# Substitutions in a nanobody against a Bacteroidota phosphate transport regulator

The target was a phosphate transport regulator from Bacteroidota, possibly just one domain of it.

Target sequence: MILQKLKSWILPKEINFFNALVQQSLQTQYIIEALGNFYVGNTPKNQDALLGLIAGAKKSYSANLKELNATFITPIDKEAISREHNQLYWVTLSVKHLMVEIDTYQIYNLIEYSKLFDLLQQQMEQLTEGFKKLEAKQYEDVLKNIDQIIHLGNDLIKAYANALALLFKEQDMPHVLMHKEILSQLKEISKRIHICANLLEDIIFKIN

Starting nanobody, numbered sequentially rather than by an antibody scheme: EVQLVESGGGLVQAGGSLRLSCVASGIGASVDGMAWYRQPPGNERDWVATIIVTFKYYADSVKGRFTVSRDNAKNTLYLQMNSLEPEDTATYYCWDIKKNIWGQGTLVTVSS

The two are predicted to dock like this:
Amino acid sequence: MILQKLKSWILPKEINFFNALVQQSLQTQYIIEALGNFYVGNTPKNQDALLGLIAGAKKSYSANLKELNATFITPIDKEAISREHNQLYWVTLSVKHLMVEIDTYQIYNLIEYSKLFDLLQQQMEQLTEGFKKLEAKQYEDVLKNIDQIIHLGNDLIKAYANALALLFKEQDMPHVLMHKEILSQLKEISKRIHICANLLEDIIFKIN
Amino acid sequence: EVQLVESGGGLVQAGGSLRLSCVASGIGASVDGMAWYRQPPGNERDWVATIIVTFKYYADSVKGRFTVSRDNAKNTLYLQMNSLEPEDTATYYCWDIKKNIWGQGTLVTVSS
């Protein structure tokens, strides 16, 4: 087959692969939104809904990898697309890890950390918008979303440090240690979103 | 301000079907990320189903019997409930995941 025929064959596949990233990012965004609503908003008995969203994201991740592996020719390196799906799923897993700790510690109200949850939601919204712009071929605009994710991550580090400073004034050491772990897990989620943004930037450079 | 209004509840015999609607209205209303919950008499709210754009998720107790769907043109979320059982008796609520807002609920009673 000549290369030009192969390129005309894969154009719909290129759009499908970026749409799959948009859809998985959107699922991850709703997981982050629901996380804040459940633990900052003190919304009763929504853990099963969040666990359902996480299970759905695992199913979508597995299906996306299966579709990618079944494709003979892709517009960019399959590994670049696969790593993005994998890191989006790691954001979901980091939420699940936080939920395990919250449940184990029996700390079901985290309104004092509302700023960290707000920043995570904003980072994830920017990441999803970045993937939408990638699908729409608005590559220079994607870089603006990536820059914003980095800035929000820096703001989250500041909020994290401030929360630790307040926490270290407390005398109840089991409470301090449990909350320090929760804060550490919130920072880990932000780090995973940042990794997704770095991989998105790599995709942009491979296309351009 | 977005408002959610459920409708379509009522009395139905076991084995029957109902379709619930949830209309989202107001500036910024959408049904892109929505869930159904239910509150049986004297119990807490239980999750039933979630829809995120095209992705649908169900509690084990309703899988195969209930179907969530949406109509973007009408800003309306639906819950099709088939093969209803007396334990499905509850007040059903819709929930907007991003906005964290709830409707007022619609009562479903399934008689044996």
């Amino acid at each position: 087959m000549i290369l030009q025929k192969l390129k005309s064959w894969i154009l719909p596949k290129e759009i499908n692969f970026f749409n799959a990233l948009v859809q998985q990012s959107l699922q991850t965004q709703y997981i982050i939104e629901a996380l804040g609503n459940f633990y900052v908003g003190n919304t009763p008995k929504n853990q099963d809904a969040l666990l359902g969203l996480i299970a759905g994201a695992k199913k979508s991740y597995s299906a996306n990898l299966k579709e990618l592996n079944a494709t003979f020719i892709t517009p960019i390196d399959k590994e670049a697309i696969s790593r993005e799906h994998n890191q989006l799923y790691w954001v979901t897993l980091s939420v699940k890890h936080l939920m395990v700790e919250i449940d184990t510690y029996q700390i079901y109200n985290l309104i004092e950390y509302s700023k960290l949850f707000d920043l995570l939601q904003q980072q994830m919204e920017q990441l999803t918008e970045g993937f939408k712009k990638l699908e729409a071929k608005q590559y220079e605009d994607v870089l603006k979303n990536i820059d914003q994710i980095i800035h929000l991550g820096n703001d989250l580090i500041k909020a994290y440090a401030n929360a630790l400073a307040l926490l270290f004034k407390e005398q109840d050491m089991p409470h301090v240690l449990m909350h320090k772990e929760i804060l550490s897990q919130l920072k880990e989620i932000s780090k995973r979103i940042h990794i997704c943004a770095n991989l998105l930037e790599d995709i942009i450079f491979k296309i351009n | 301000e977005v408002q959610l209004v459920e409708s379509g509840g009522g009395l139905v015999q076991a084995g029957g079907s109902l379709r619930l609607s949830c209309v989202a209205s107001g500036i910024g209303a959408s049904v892109d990320g929505m869930a159904w919950y239910r509150q049986p008499p004297g119990n807490e709210r239980d999750w039933v189903a979630t829809i995120i754009v095209t992705f649908k998720y169900y509690a084990d107790s309703v899988k195969g019997r209930f179907t969530v769907s949406r109509d973007n043109a009408k800003n309306t979320l639906y819950l099709q409930m088939n093969s209803l059982e007396p334990e499905d008796t509850a007040t059903y609520y819709c929930w907007d995941i991003k906005k964290n807002i709830w409707g007022q609920g619609t009562l479903v009673t399934v008689s044996s």

All structures and substitution effects described here were predicted by computer, not measured.

## F55Y

Phe55, in the binder's CDR2, rested against Gln23 and Gln27 on a target helix. Between the parent sequence and the F55Y mutant, neither was predicted to be the better binder.

Tyr55 hydrogen-bonded to the target's Asn19 and lay against Val22, Gln23 and Leu26. The whole nanobody shifted, gaining a salt bridge from its Asp60 to the target's Lys59, while its Trp47 left the target's Asp48 and Ala49. Gains and losses may have cancelled, and Phe55 stayed.

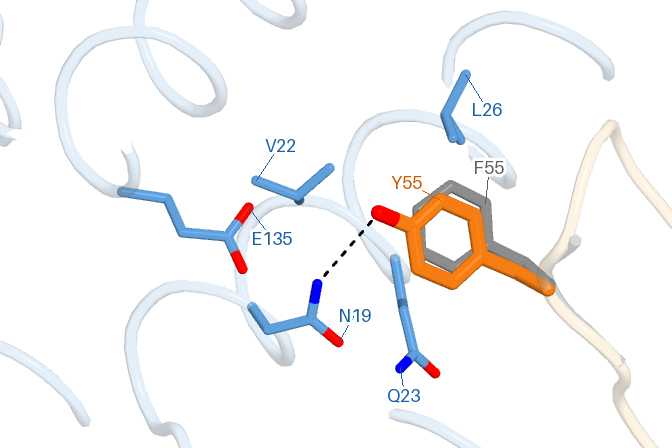
F55Y near the target's Asn19, Val22, Gln23 and Leu26, with the old binder laid onto the new pose, the old side chain gray, the new one orange and target residues blue. These views use one predicted model apiece and draw its polar contacts as dashes; only those that persist from model to model count as bonds in the text.

## N100Y

Asn100, in CDR3, sat against the target's Asn37. Introducing N100Y gave much looser predicted binding.

The mutant had no reliable docked position, so its contacts could not be read. A tyrosine ring may have been too bulky for the space beside Asn37.

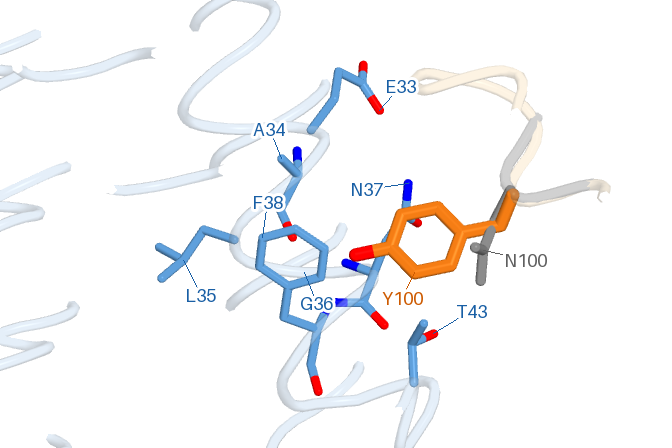
N100Y laid onto the parent's pose, near the target's Ala34, Asn37, Phe38 and Thr43.

## N100V

N100V replaced the same asparagine beside the target's Asn37 with a small, branched hydrophobic residue. This mutant was predicted to engage the target more strongly than the parent sequence did.

Val100 itself only grazed Asn37. Elsewhere, the binder's framework residues Tyr37 and Trp102 gained contact with Pro44 in a target loop, while its Ile97 lost contact with Ala34. The benefit may have been indirect, with a compact side chain letting the framework settle against the loop in a way that tyrosine could not. N100V was carried forward.

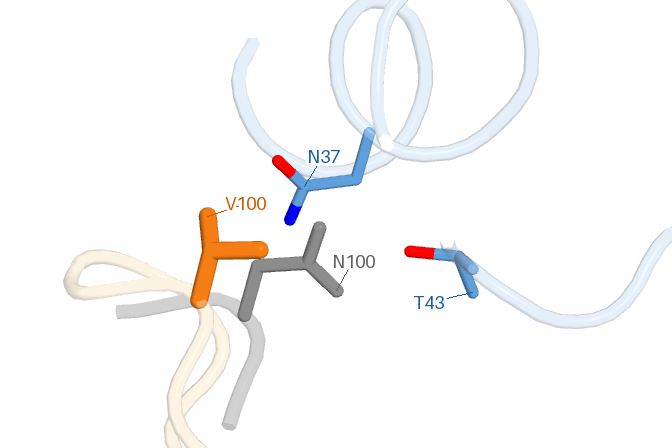
N100V beside the target's Asn37 and Thr43.

## K98M

Lys98, in CDR3, lay against the target's Tyr30 and Glu33. The models flagged K98M as probably far looser than the parent sequence.

No dependable complex emerged. Methionine keeps a long, flexible chain but lacks the positive charge, which suggests that the charge mattered, perhaps by complementing nearby Glu33.

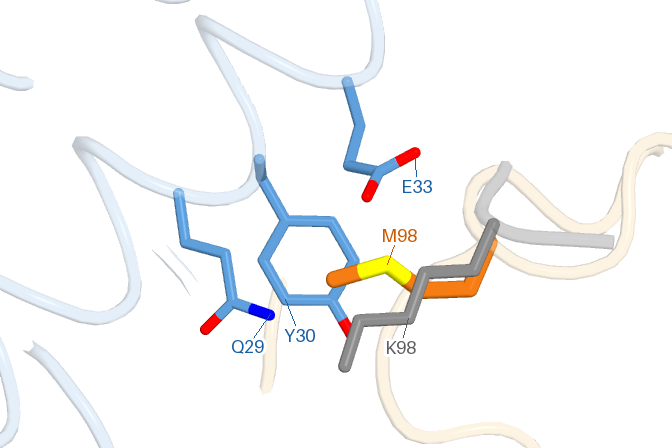
K98M with the target's Gln29, Tyr30 and Glu33.

## I52Q

Ile52, in CDR2, made nonpolar contact with the target's Leu26 and Tyr30. Of the parent sequence and the I52Q mutant, the parent was by far the better predicted binder.

The mutant's placement was too uncertain to interpret. A leucine and an aromatic ring suit a hydrocarbon neighbor, and a glutamine amide there would probably give up water without finding good hydrogen bonds in return.

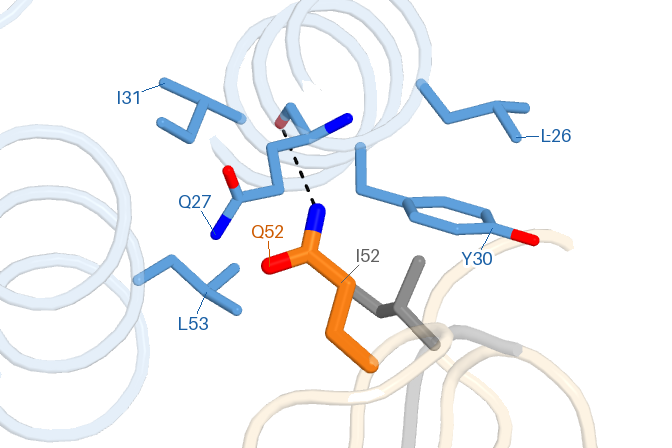
I52Q among the target's Leu26, Gln27, Tyr30 and Leu53.

## F55E

F55E put a carboxylate in place of the CDR2 ring that covered the target's Gln23 and Gln27. With this substitution, computed binding loosened sharply.

No credible pose was found. Since tyrosine had been tolerated, the position seemed to need a broad aromatic face. Glutamate offers less surface, and its charge is costly to shield from water against neutral residues.

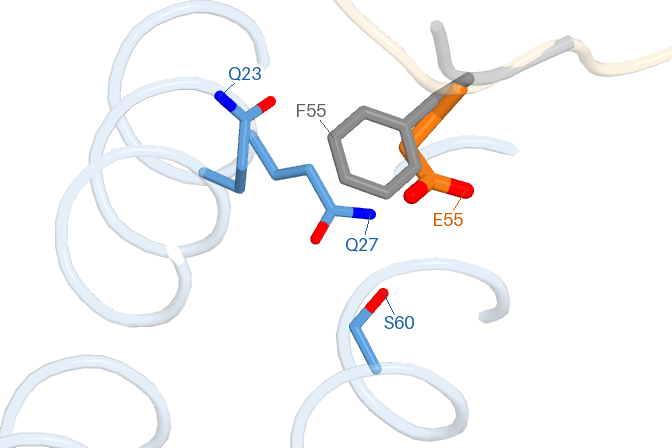
F55E laid onto the parent's pose, near the target's Gln23, Gln27 and Ser60.

## D32E

Asp32, in CDR1, only just reached the target's Tyr30. In the prediction, the D32E mutant held the target more strongly than the parent sequence did.

Glu32 both hydrogen-bonded to Tyr30 and lay against it. Glutamate has the same charge as aspartate and one more methylene, so the extra reach was the likely advantage. It apparently outweighed the loss of contact between the binder's Ile52 and Val53 and the target's Leu26. D32E joined N100V in the parent sequence.

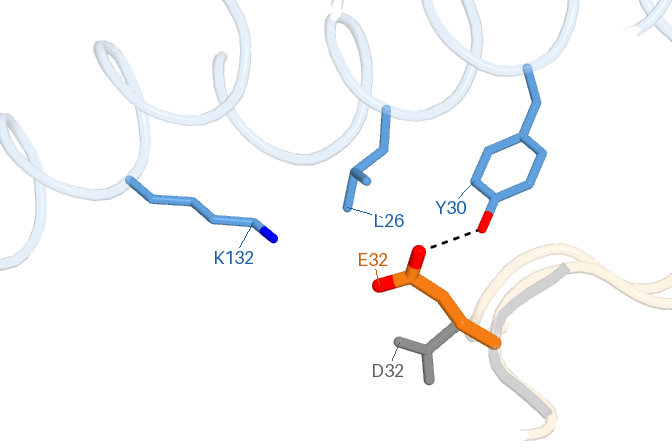
D32E with the target's Leu26, Tyr30 and Lys132.

## G33R

Gly33, next along CDR1, made marginal contact with the target's Tyr30. G33R came out as probably much looser than the parent sequence.

The mutant could not be placed with confidence. Arginine may have found no room so close to Tyr30, or the loop may have needed a backbone shape that glycine adopts most easily.

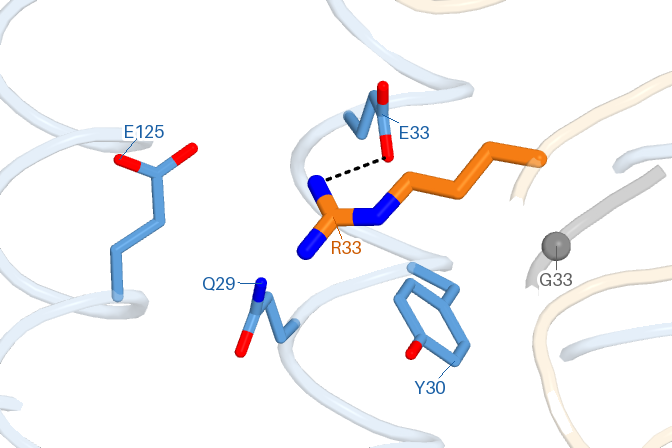
G33R near the target's Gln29, Tyr30, Glu33 and Glu125.

## I97L

Ile97, in CDR3, pressed its side chain against the target's Tyr30 and hydrogen-bonded through its backbone to Asn37. Compared with the I97L mutant, the parent sequence was the better predicted binder.

Leu97 kept both interactions, so the contacts did not explain the drop. Isoleucine branches closer to the backbone and might have held the loop in a better shape. Ile97 stayed.

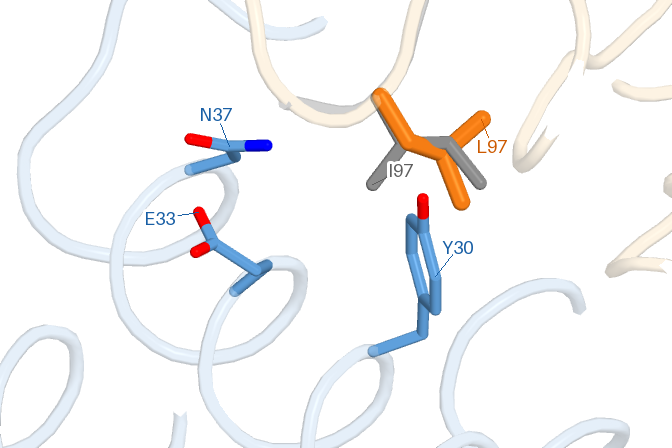
I97L with the target's Tyr30, Glu33 and Asn37.

## Y57M

Tyr57, in CDR2, hydrogen-bonded to the target's Gln27 and lay over Gly52 and Leu53. Introducing Y57M greatly loosened the modelled binding.

No trustworthy pose remained. A glycine leaves a flat patch on a helix that a ring can cover well. Methionine has neither that flat face nor a hydroxyl for Gln27, and both losses may have contributed.

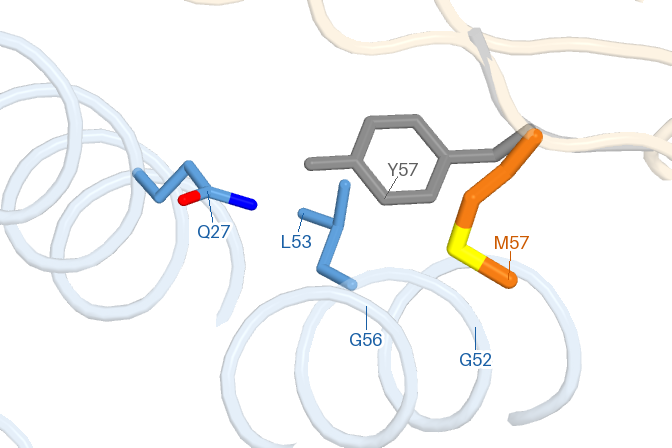
Y57M laid onto the parent's pose, near the target's Gln27, Gly52, Leu53 and Gly56.

## W95Y

Trp95, at the base of CDR3, leaned on the target's Asn37. The W95Y mutant was predicted to engage the target more strongly than the parent sequence did.

Tyr95 made a hydrogen bond to Asn37 where tryptophan had only touched it. A hydroxyl at the tip of a rigid ring can donate or accept a hydrogen bond, which probably made it a better match for the asparagine. The parent sequence now carried D32E, W95Y and N100V.

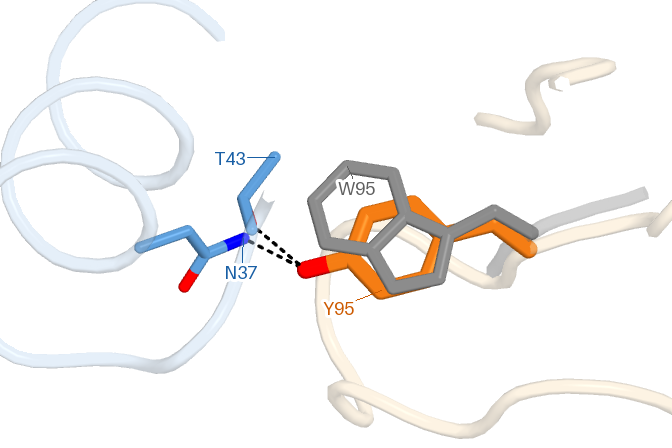
W95Y beside the target's Asn37 and Thr43.

## Y57W

Y57W enlarged the CDR2 ring that bonded to the target's Gln27 and covered Gly52 and Leu53. It was flagged as probably far looser than the parent sequence.

Trp57 touched Gln27, Gly52 and Gly56, but lost the hydrogen bond and the Leu53 contact. The binder's Tyr95 also lost its bond to the target's Asn37. Taken with Y57M, this suggested that hydrophobic bulk was not enough, and that the site depended on tyrosine's particular shape and hydroxyl.

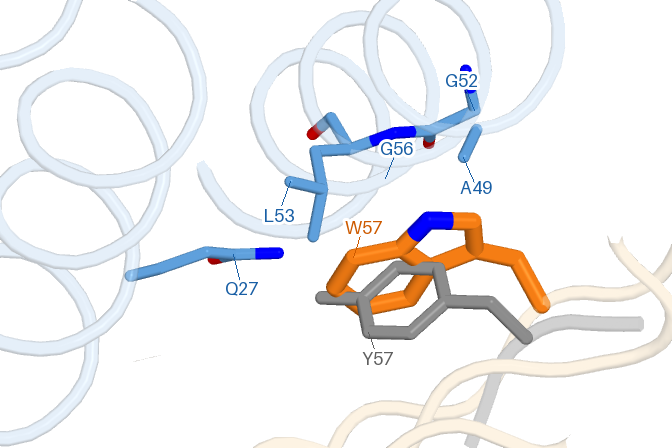
Y57W with the target's Gln27, Gly52, Leu53 and Gly56.

## K98S

In the current parent sequence, the binder's Lys98 rested on the target's Tyr30. Between that parent and the K98S mutant, the predictions favored the parent by a wide margin.

The mutant had no convincing pose. Serine lacks both the chain that lay along the ring and the charge. Because methionine had fared as poorly, the missing charge was the simplest shared explanation, although no other positive residue was tested here.

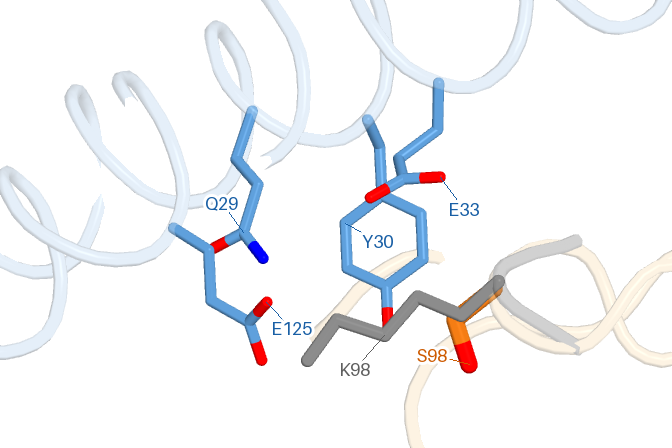
K98S laid onto the parent's pose, near the target's Gln29, Tyr30, Glu33 and Glu125.

## G33R with Tyr95 present

G33R was tried on the updated parent sequence, in which the binder's Gly33 made a backbone hydrogen bond to the target's Tyr30. The substitution gave much looser predicted binding.

Once more, no reliable complex formed in the model. The backbone bond showed how near the loop came to Tyr30, and a long side chain could plausibly have pushed the two apart.

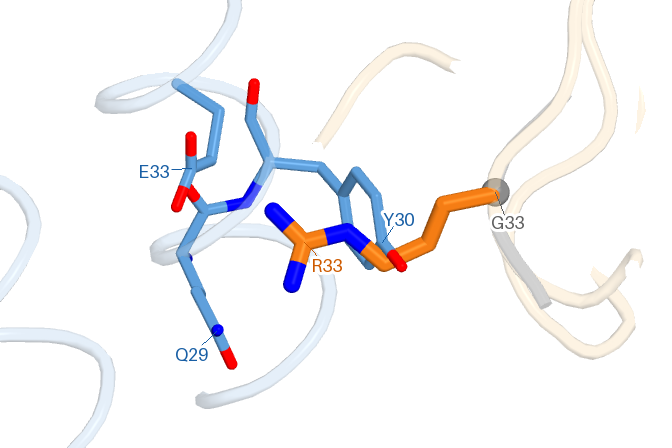
G33R laid onto the parent's pose, near the target's Gln29, Tyr30 and Glu33.

## G33I

G33I placed an uncharged, branched side chain on the CDR1 glycine whose backbone bonded to the target's Tyr30. This mutant was computed to engage the target far less strongly than the parent sequence did.

Its position on the target was unresolved. Arginine's charge therefore seemed unlikely to be the whole problem, and crowding or backbone strain fitted both substitutions.

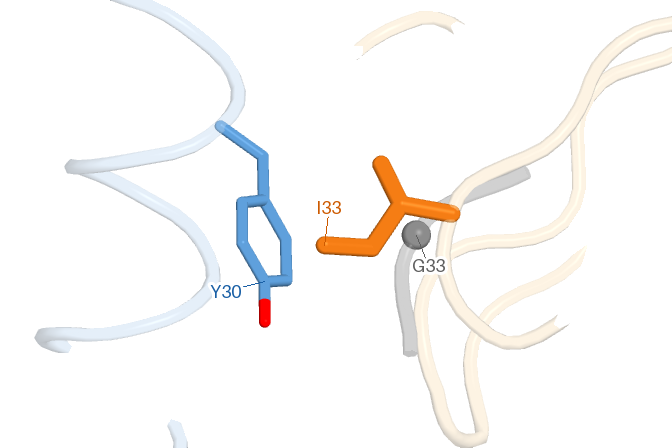
G33I next to the target's Tyr30.

## T50F

Thr50, in CDR2, lightly brushed the target's Leu53. The models marked T50F as probably much looser than the parent sequence.

Phe50 did reach the target's Ala49 and Leu53, and the binder's Val53 regained Leu26, but its Trp47 lost contact with the target's Asp48. These changes did not readily explain so large a drop. The ring may have wedged into a gap too narrow for it, and Thr50 stayed.

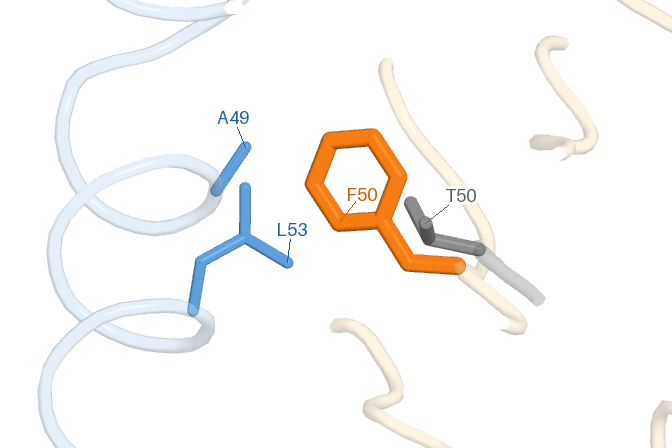
T50F with the target's Ala49 and Leu53.

## G33T

G33T added a fairly small polar side chain where the binder's backbone bonded to the target's Tyr30. Of the two sequences, the parent was much the better predicted binder.

Again the pose was uncertain. Charged, hydrophobic and polar replacements had all fared alike, pointing to a need for glycine's small size or backbone freedom. Alanine and serine were not tested.

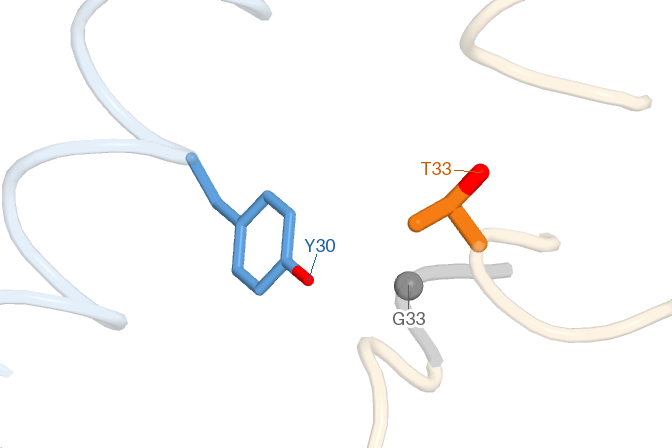
G33T next to the target's Tyr30.

## Y95L

The binder's Tyr95 hydrogen-bonded to the target's Asn37. Introducing Y95L loosened the predicted binding.

Leu95 made no consistent contact with the target. Tryptophan had reached Asn37 and tyrosine had bonded to it, whereas leucine was probably too short and had no polar group to offer. Tyr95 stayed.

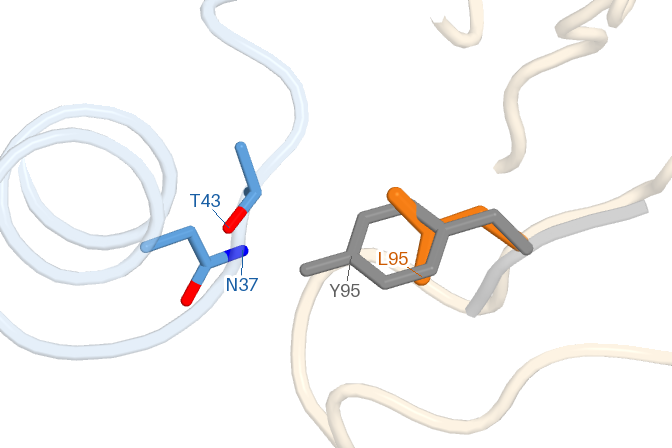
Y95L near the target's Asn37 and Thr43.

## The resulting design

The best design combined D32E, W95Y and N100V. It had a confidently modelled interface and was predicted to bind far better than the starting nanobody.

Final sequence: EVQLVESGGGLVQAGGSLRLSCVASGIGASVEGMAWYRQPPGNERDWVATIIVTFKYYADSVKGRFTVSRDNAKNTLYLQMNSLEPEDTATYYCYDIKKVIWGQGTLVTVSS

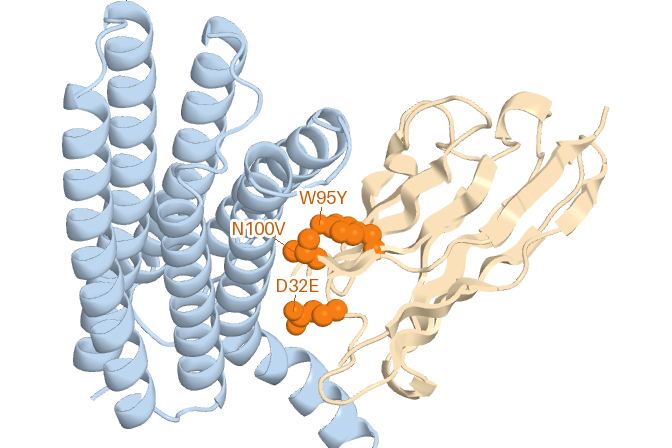
The whole final complex, with the target pale blue, the binder pale orange and the side chains that differ from the start as orange spheres.

## What the predictions favored for this target

The target's Tyr30 was the center of the interface, contacted by all three CDRs. Around it, the predictions favored a long acidic side chain at binder position 32, glycine at 33, hydrophobic Ile52, isoleucine over leucine at 97, and lysine at 98. In the final model, Glu32 also formed a salt bridge with the target's Lys132.

On either side, tyrosines were favored as partners for the target's amides: Tyr57 for Gln27, and Tyr95 for Asn37, which also bonded to the backbone of Ile97. Binder position 55 suited an aromatic ring near the target's Gln23, and position 100 did best with compact valine. The framework completed the surface, with Trp47 on the target's Asp48 and Ala49, and Tyr37, Arg45 and Trp102 on its Pro44.

The predictions argued against replacing the binder's Gly33 or Tyr57, putting large rings at 50 or 100, a polar residue at 52 or an acid at 55, and removing the charge at 98. They rewarded well-placed hydrogen bonds and a close fit more than added bulk.